The target was a glycoside hydrolase family 13 protein from Verrucomicrobiota, possibly a single domain of it: MTIPTHNSLVAPGARLEAKTTIKPVNFLCVVSKATSVSLVGDFNGWDTQSHPMRRHHDGSWQLAVPLRPGAQLYQFHVDGEPVNDPRAQGLARNCFGDKVSLIFVG

The starting design was a 68-residue minibinder: RRRRERERERERLRRRYQARFEEYKRDRFRELLADGPLSEEEYRAELEMFDRQFENMFDVRMARMAAQ

Computed backbone of the complex, before any changes:
Amino acid sequence: MTIPTHNSLVAPGARLEAKTTIKPVNFLCVVSKATSVSLVGDFNGWDTQSHPMRRHHDGSWQLAVPLRPGAQLYQFHVDGEPVNDPRAQGLARNCFGDKVSLIFVG
Amino acid sequence: RRRRERERERERLRRRYQARFEEYKRDRFRELLADGPLSEEEYRAELEMFDRQFENMFDVRMARMAAQ
């Protein structure tokens, strides 16, 4: 068996189905006077454009995202500013040393 | 001249954050492999995601520093 040089633990496709248990996670962001809110995190490569949240008439911003189990780091981007979720289960530092929101997906 | 100094500082910061990001990638792959090996497709997808992740995070950090 030939293993690619950038990994020594990769095996052909045998375990794909076993690790794909995902759960929908609902994110809620309540901010005053925002014109746009997006969700960023490990699950989307911290891309500020791929997960726009939807504004509801009560002023909240919401989005459901299917996530893998385990620890997930995330933030909201409110009109271009990174903002932590005040309702997060915890905080952790990303590799740049910034404190970001933490959720454990069970 | 001053723009050149800012470009040099940006490149120095990029190298520093890149080194930290490589350690983060190692830790993330260790976590991903806890359930067993990845397929080649999964591995490539994770590498592409990490590359985008670094650029996204770095761009945000630099934009915030410039605004301050």
């Amino acid at each position: 068996m030939t293993i690619p040089t950038h990994n020594s633990l990769v095996a052909p496709g045998a375990r794909l189905e076993a690790k794909t248990t995902i759960k929908p996670v609902n994110f809620l962001c309540v901010v005053s006077k925002a014109t746009s809110v997006s969700l960023v995190g490990d699950f989307n490569g911290w891309d500020t454009q791929s997960h726009p949240m939807r504004r509801h008439h009560d002023g909240s911003w919401q989005l459901a995202v299917p996530l893998r189990p385990g620890a997930q780091l995330y933030q909201f981007h409110v009109d271009g500013e990174p903002v932590n979720d005040p309702r997060a289960q915890g905080l952790a530092r990303n590799c740049f040393g910034d404190k970001v929101s933490l959720i454990f997906v069970g | 001249r001053r723009r050149r100094e800012r470009e040099r500082e940006r490149e120095r910061l990029r190298r520093r954050y890149q080194a930290r990001f490589e350690e983060y990638k190692r830790d993330r792959f260790r976590e991903l492999l806890a359930d067993g090996p990845l397929s080649e497709e999964e591995y490539r997808a994770e590498l592409e995601m990490f590359d985008r992740q670094f650029e996204n995070m770095f761009d945000v950090r630099m934009a915030r520093m410039a605004a301050q």

The site consisted largely of target loops, contacted by the binder's two helices. Binder Tyr17, Phe21, Phe54, Met57 and Phe58 gathered around target Cys95 and Phe96, and binder Tyr24 hydrogen-bonded to target Asp42. The second helix also ran along target Asn44, Gly45 and Trp46, and its Arg61 formed a salt bridge with target Asp98. All structures and binding effects described here were computed rather than measured.

## Step 1: position 49

With phenylalanine in place of Met49, the binder far outperformed the starting design in silico and became the best design so far. The ring kept methionine's packing against target Asn44 and Gly45 and also reached target His6, which gained a hydrogen bond from binder Glu46 as the pose shifted. A flat, rigid ring may cover the backbone around a glycine better than a flexible chain does.

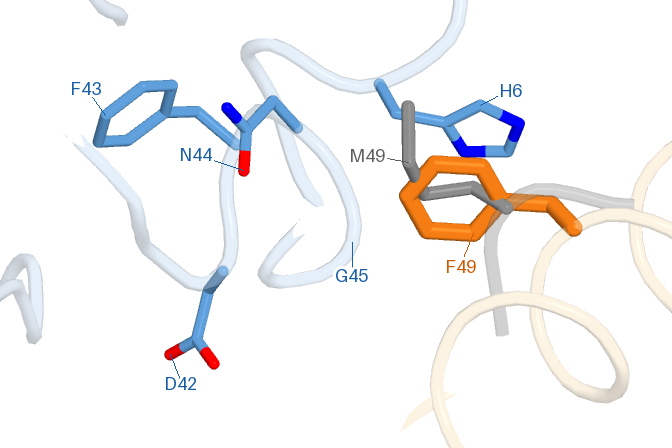
Phenylalanine (orange) in place of binder Met49 (gray), with target His6, Asn44 and Gly45 among the residues in blue. Throughout, dashed lines are the polar contacts of just the one model drawn; the description keeps to bonds found in a majority of the models.

## Step 2: positions 42, 53, 57 and 61

Methionine in place of Glu42, serine in place of Gln53, phenylalanine in place of Met57 and aspartate in place of Arg61 were together predicted to impair binding severely. No reliable complex emerged. Aspartate would face target Asp98 with a like charge, and packing on target Trp46 by binder residues 53 and 57 may also have suffered.

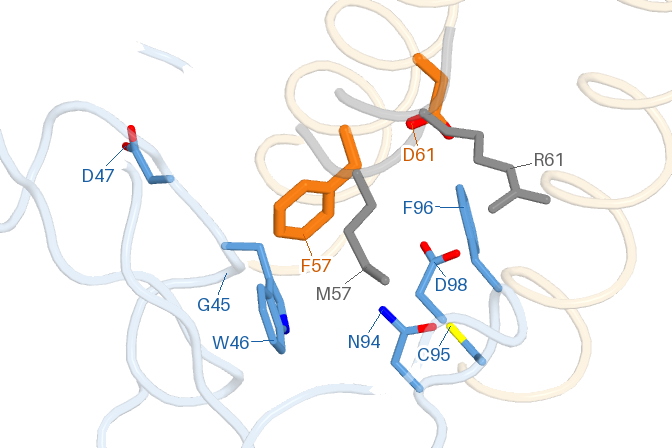
Phenylalanine in place of Met57 and aspartate in place of Arg61, overlaid on the earlier pose near target Trp46, Phe96 and Asp98.

## Step 3: position 17

Isoleucine in place of Tyr17 underperformed badly in silico, leaving the binder's placement uncertain. The tyrosine had rested against target Phe96 from the first helix, and a β-branched side chain perhaps fitted that space poorly.

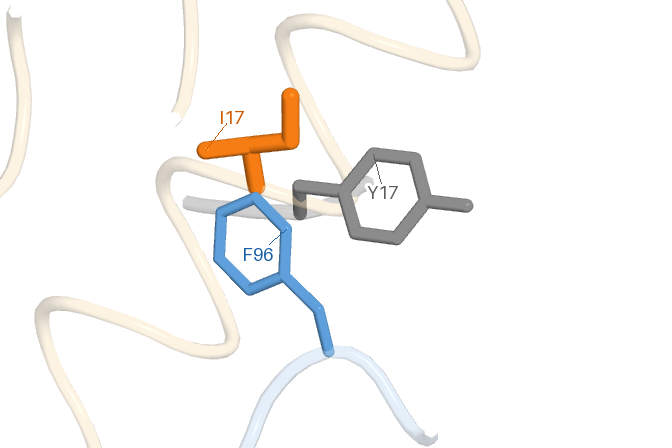
Isoleucine in place of Tyr17, overlaid on the earlier pose beside target Phe96.

## Step 4: positions 46 and 58

Tyrosine in place of Glu46 and methionine in place of Phe58 were predicted to improve binding, and both were kept. Residue 46 exchanged its hydrogen bond to target His6 for bonds to the backbone of target Val10 and Ala11, and lay against target Ala11, Pro12 and Arg15. Met58 preserved the contact with target Phe96. In the shifted pose, binder Asp35 gained hydrogen bonds to target Lys19 and Thr20, while binder Arg64 lost a salt bridge to target Glu81. Neither change was tested alone.

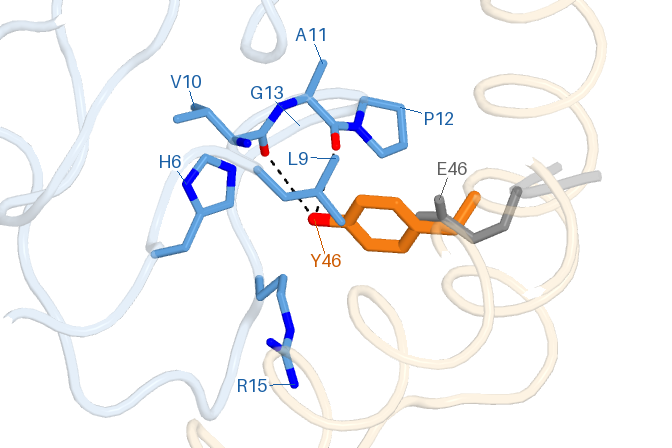
Tyrosine in place of Glu46, with target His6, Val10, Ala11, Pro12 and Arg15.

## Step 5: positions 17 and 35

A variant with alanine in place of Tyr17 and glutamate in place of Asp35 underperformed the best design so far in silico. Alanine still touched target Phe96, but residue 35 lost its hydrogen bonds to target Lys19 and Thr20 and its salt bridge to target Arg68. The binder also moved, breaking the bond from its Tyr24 to target Asp42. Any of these losses could have contributed.

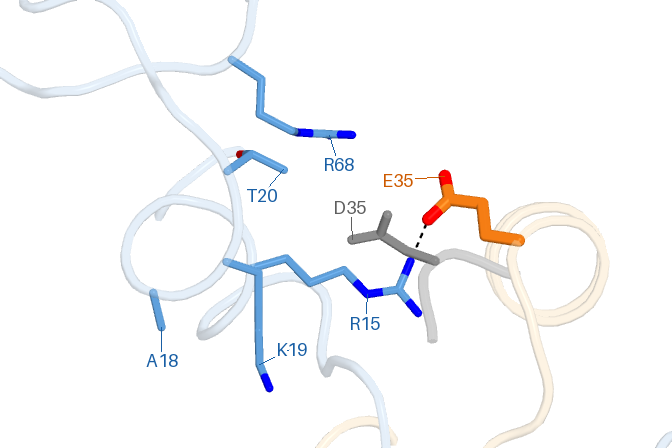
Glutamate in place of Asp35, with target Arg15, Lys19, Thr20 and Arg68.

## Step 6: position 24

Glycine in place of Tyr24 was predicted to impair binding greatly, and no dependable pose was found. The change removed a side chain that hydrogen-bonded to target Asp42 and leaned on target Cys95. Glycine's flexibility may also have weakened the first helix.

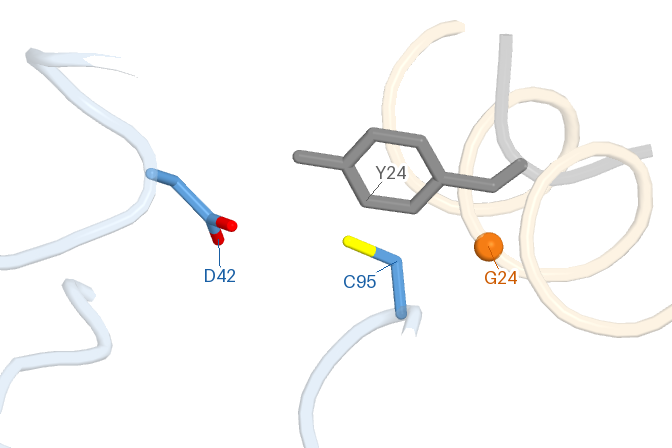
Glycine in place of Tyr24, with target Asp42 and Cys95.

## Step 7: positions 45, 49, 54 and 58

Glycine in place of Ala45, tyrosine in place of Phe49, glutamate in place of Phe54 and glutamine in place of Met58 underperformed by a wide margin in silico. The complex could not be modelled reliably. Binder Phe54 and Met58 had both contacted target Phe96, whose nonpolar ring would probably suit polar replacements poorly, although the other changes may have mattered too.

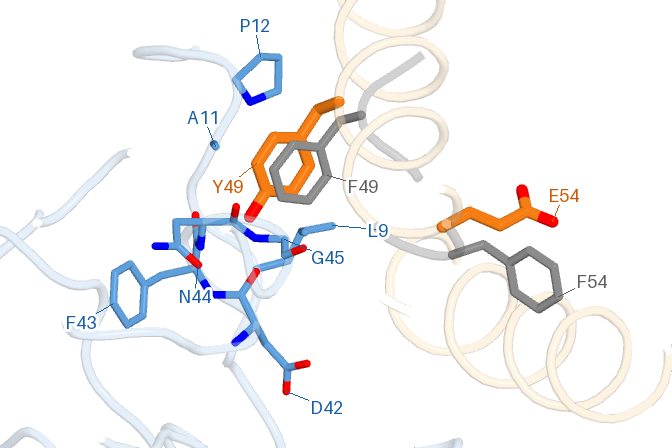
Tyrosine in place of Phe49 and glutamate in place of Phe54, superimposed on the earlier pose with target Leu9, Pro12, Asn44 and Gly45.

## Step 8: positions 20 and 54

Methionine in place of Arg20, paired with valine in place of Phe54, was predicted to impair binding sharply and gave no trustworthy pose. The original side chains had lain against target Cys95 and Phe96, respectively, so either change could have loosened the hold on that loop.

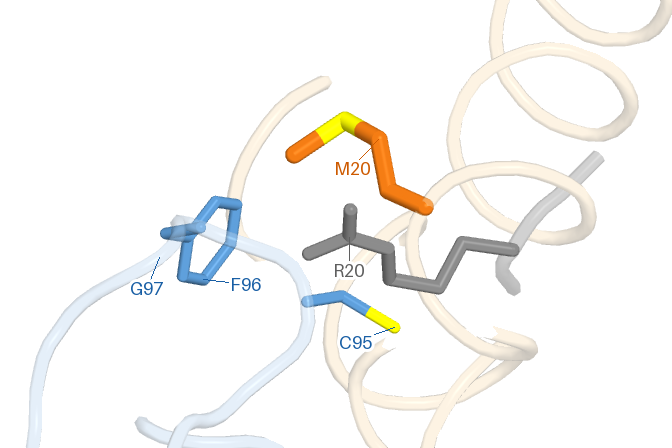
Methionine in place of Arg20, with target Cys95, Phe96 and Gly97.

## Step 9: position 35

Glutamate in place of Asp35, on its own, left predicted binding about the same and was not adopted. The longer side chain kept the salt bridge to target Arg68, while the hydrogen bonds to target Lys19 and Thr20 disappeared. Those bonds therefore seemed dispensable, which implicated Ala17, alone or combined with Glu35, in the loss at step 5.

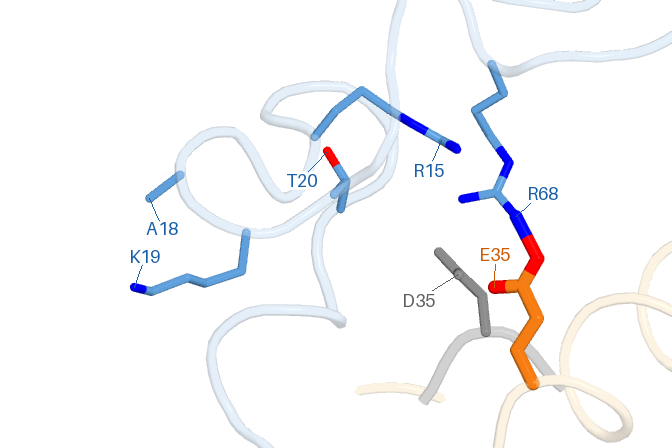
Glutamate in place of Asp35, near target Lys19, Thr20 and Arg68.

## Step 10: positions 17, 35, 60 and 61

Alanine in place of Tyr17, glutamate in place of Asp35, threonine in place of Val60 and lysine in place of Arg61 together outperformed the best design so far in silico. All four were carried forward.

The pose shifted, and Ala17 touched target Cys95 as well as Phe96, while Glu35 formed salt bridges with target Arg15 and Arg68. Thr60 stayed against target His77 and added target Pro82. Lys61 kept the salt bridge to target Asp98 and packed against target Phe96, whose backbone the arginine had hydrogen-bonded. Binder Leu13 and Phe54 gained contacts with target Phe96 and Cys95, respectively. Only Thr60 and Lys61 distinguished this variant from that of step 5, so one or both reversed the outcome, perhaps by reseating the helices.

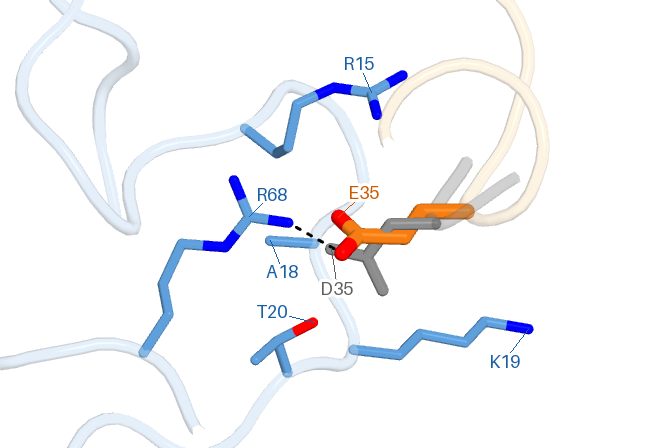
Glutamate in place of Asp35, beside target Arg15, Thr20 and Arg68.

## Step 11: positions 38, 48, 56 and 61

Alanine in place of Leu38, aspartate in place of both Glu48 and Asn56, and methionine in place of Lys61 were predicted to impair binding heavily. The pose was unresolved. Binder residues 38 and 48 had only grazed the target, making the other two likelier causes: methionine cannot form a salt bridge with target Asp98, and aspartate lacks the amide with which Asn56 probably bonded to the backbone of target Gly45.

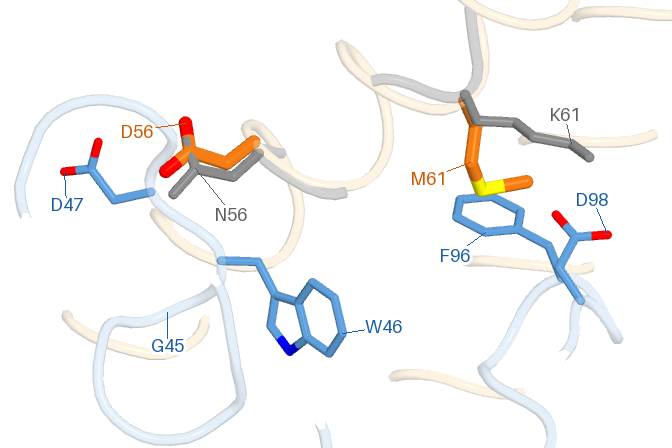
Methionine in place of Lys61 and aspartate in place of Asn56, overlaid on the earlier pose near target Gly45, Trp46, Phe96 and Asp98.

## Step 12: positions 17, 35, 37 and 58

With leucine in place of Ala17, lysine in place of Glu35, phenylalanine in place of Pro37 and tyrosine in place of Met58, the binder greatly underperformed in silico and could not be placed reliably. Lysine would bring positive charge toward target Arg15 and Arg68, and larger side chains at binder positions 17 and 58 may have crowded target Phe96.

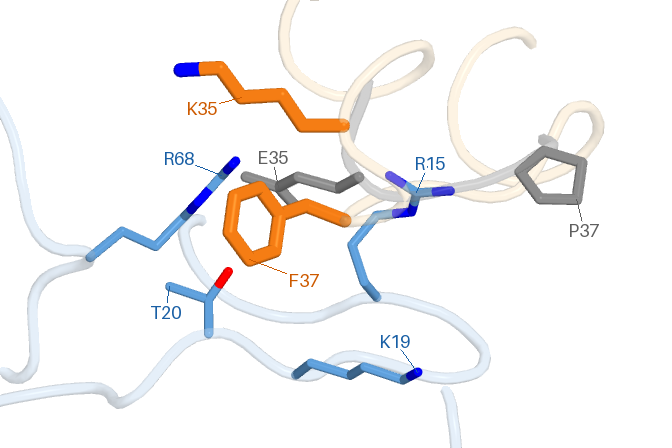
Phenylalanine in place of Pro37 and lysine in place of Glu35, superimposed on the earlier pose with target Arg15 and Arg68.

## Step 13: position 24

Lysine in place of Tyr24 was predicted to impair binding severely, yielding no credible complex. Although lysine could in principle pair with target Asp42, it did not substitute for the hydrogen-bonding tyrosine. Together with step 6, this suggested a need for a hydroxyl positioned by a rigid ring.

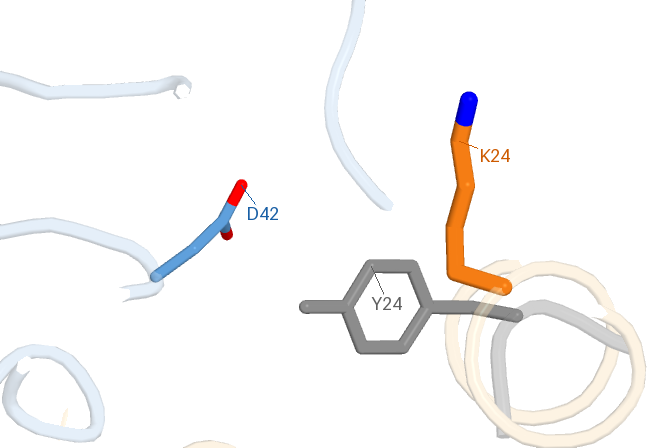
Lysine in place of Tyr24, overlaid on the earlier pose beside target Asp42.

## Step 14: positions 37, 48, 52 and 54

Isoleucine in place of Pro37, glutamine in place of both Glu48 and Arg52, and tyrosine in place of Phe54 strongly underperformed in silico, without a settled pose. The backbone of binder Pro37 had hydrogen-bonded to target Arg15, while binder Arg52 and Phe54 had contacted target Leu9 and Cys95, respectively. Losing proline may have relaxed the loop between the helices, but the effects could not be separated.

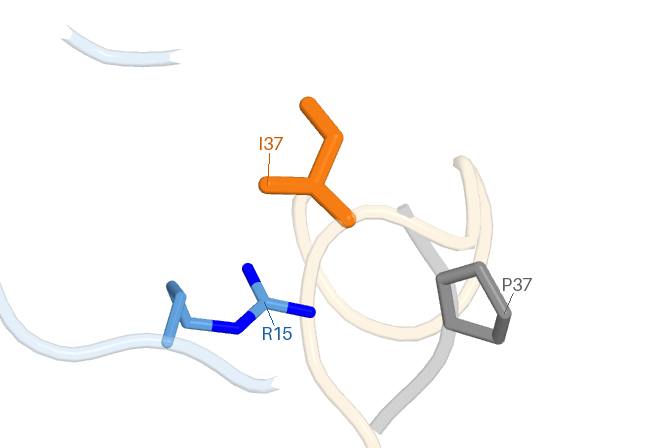
Isoleucine in place of Pro37, set on the earlier pose beside target Arg15.

## Step 15: positions 21 and 36

Histidine in place of Phe21 and glutamine in place of Gly36 were predicted to impair binding greatly, and the binder's position became uncertain. Histidine would offer target Cys95 a more polar ring. Gly36 had only brushed target Arg15, but may have allowed the binder's loop to turn.

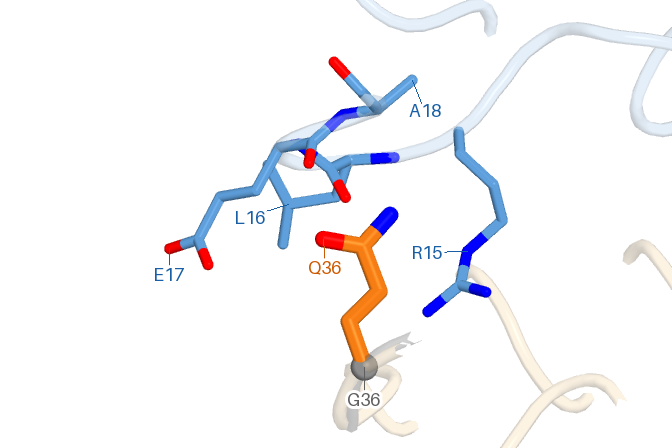
Glutamine in place of Gly36, overlaid on the earlier pose near target Arg15 through Ala18.

## Step 16: positions 20, 24, 36 and 53

Isoleucine in place of Arg20, arginine in place of Tyr24, glutamine in place of Gly36 and methionine in place of Gln53 underperformed drastically in silico. No convincing complex was obtained. Losing Tyr24 might have sufficed, given steps 6 and 13, but isoleucine also could not reproduce the hydrogen bond from binder Arg20 to the backbone of target Cys95.

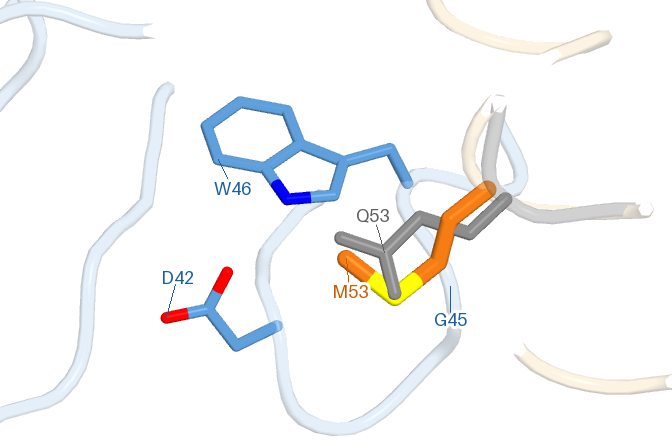
Methionine in place of Gln53, superimposed on the earlier pose with target Asp42, Gly45 and Trp46.

## Step 17: positions 13, 35, 41 and 54

Phenylalanine in place of Leu13, leucine in place of Glu35, glutamine in place of Glu41 and tyrosine in place of Phe54 were predicted to impair binding. Leu35 packed against target Leu16 and Lys19 but gave up the salt bridges to target Arg15 and Arg68, plausibly a poor exchange. Residue 54 moved from target Cys95 to Phe96, and binder Ala17 and Arg20 also lost packing against that cysteine. Residue 13 still touched target Phe96, and residue 41 had no consistent contact in either form.

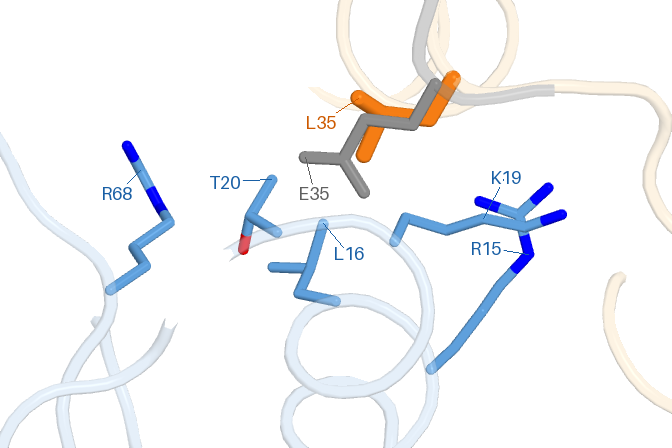
Leucine in place of Glu35, with target Arg15, Leu16, Lys19 and Arg68.

## The resulting design

The best design overall came from step 10: RRRRERERERERLRRRAQARFEEYKRDRFRELLAEGPLSEEEYRAYLEFFDRQFENMMDTKMARMAAQ

It carried Ala17, Glu35, Tyr46, Phe49, Met58, Thr60 and Lys61, far outperformed the starting design in silico, and had a confidently predicted interface.

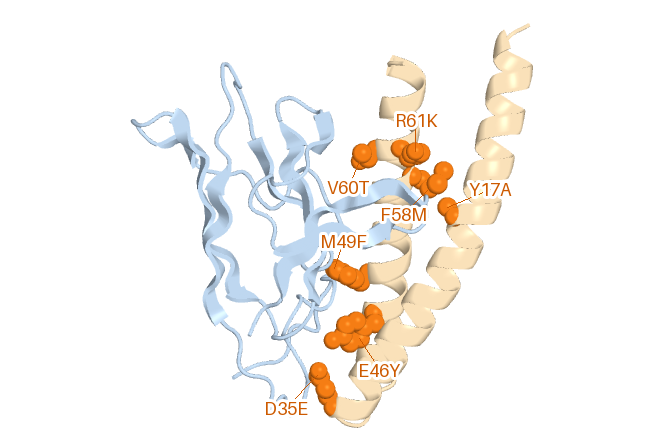
The whole final complex, with the target pale blue, the binder pale orange and side chains that differ from the start as orange spheres.

The predictions favored a largely nonpolar cradle for target Cys95 and Phe96, built from binder Leu13, Ala17, Phe21, Phe54, Met57 and Met58 and edged by Arg20. Single changes gave the clearest support to phenylalanine at binder position 49, over target Asn44 and Gly45, and to tyrosine at position 24, bonded to target Asp42. Combined changes pointed less firmly to an acid at position 35 facing target Arg15 and Arg68, a base at 61 facing target Asp98, and amides at 53 and 56 along target Gly45 and Trp46. Binder Tyr46 arrived with a predicted gain but was not among the final contacts.

The predictions disfavored replacing binder Tyr24 or putting isoleucine at position 17. On the weaker evidence of combined changes, they also argued against removing or reversing the charges at 35 and 61, making the cradle more polar, and altering Gly36 or Pro37 in the binder's loop.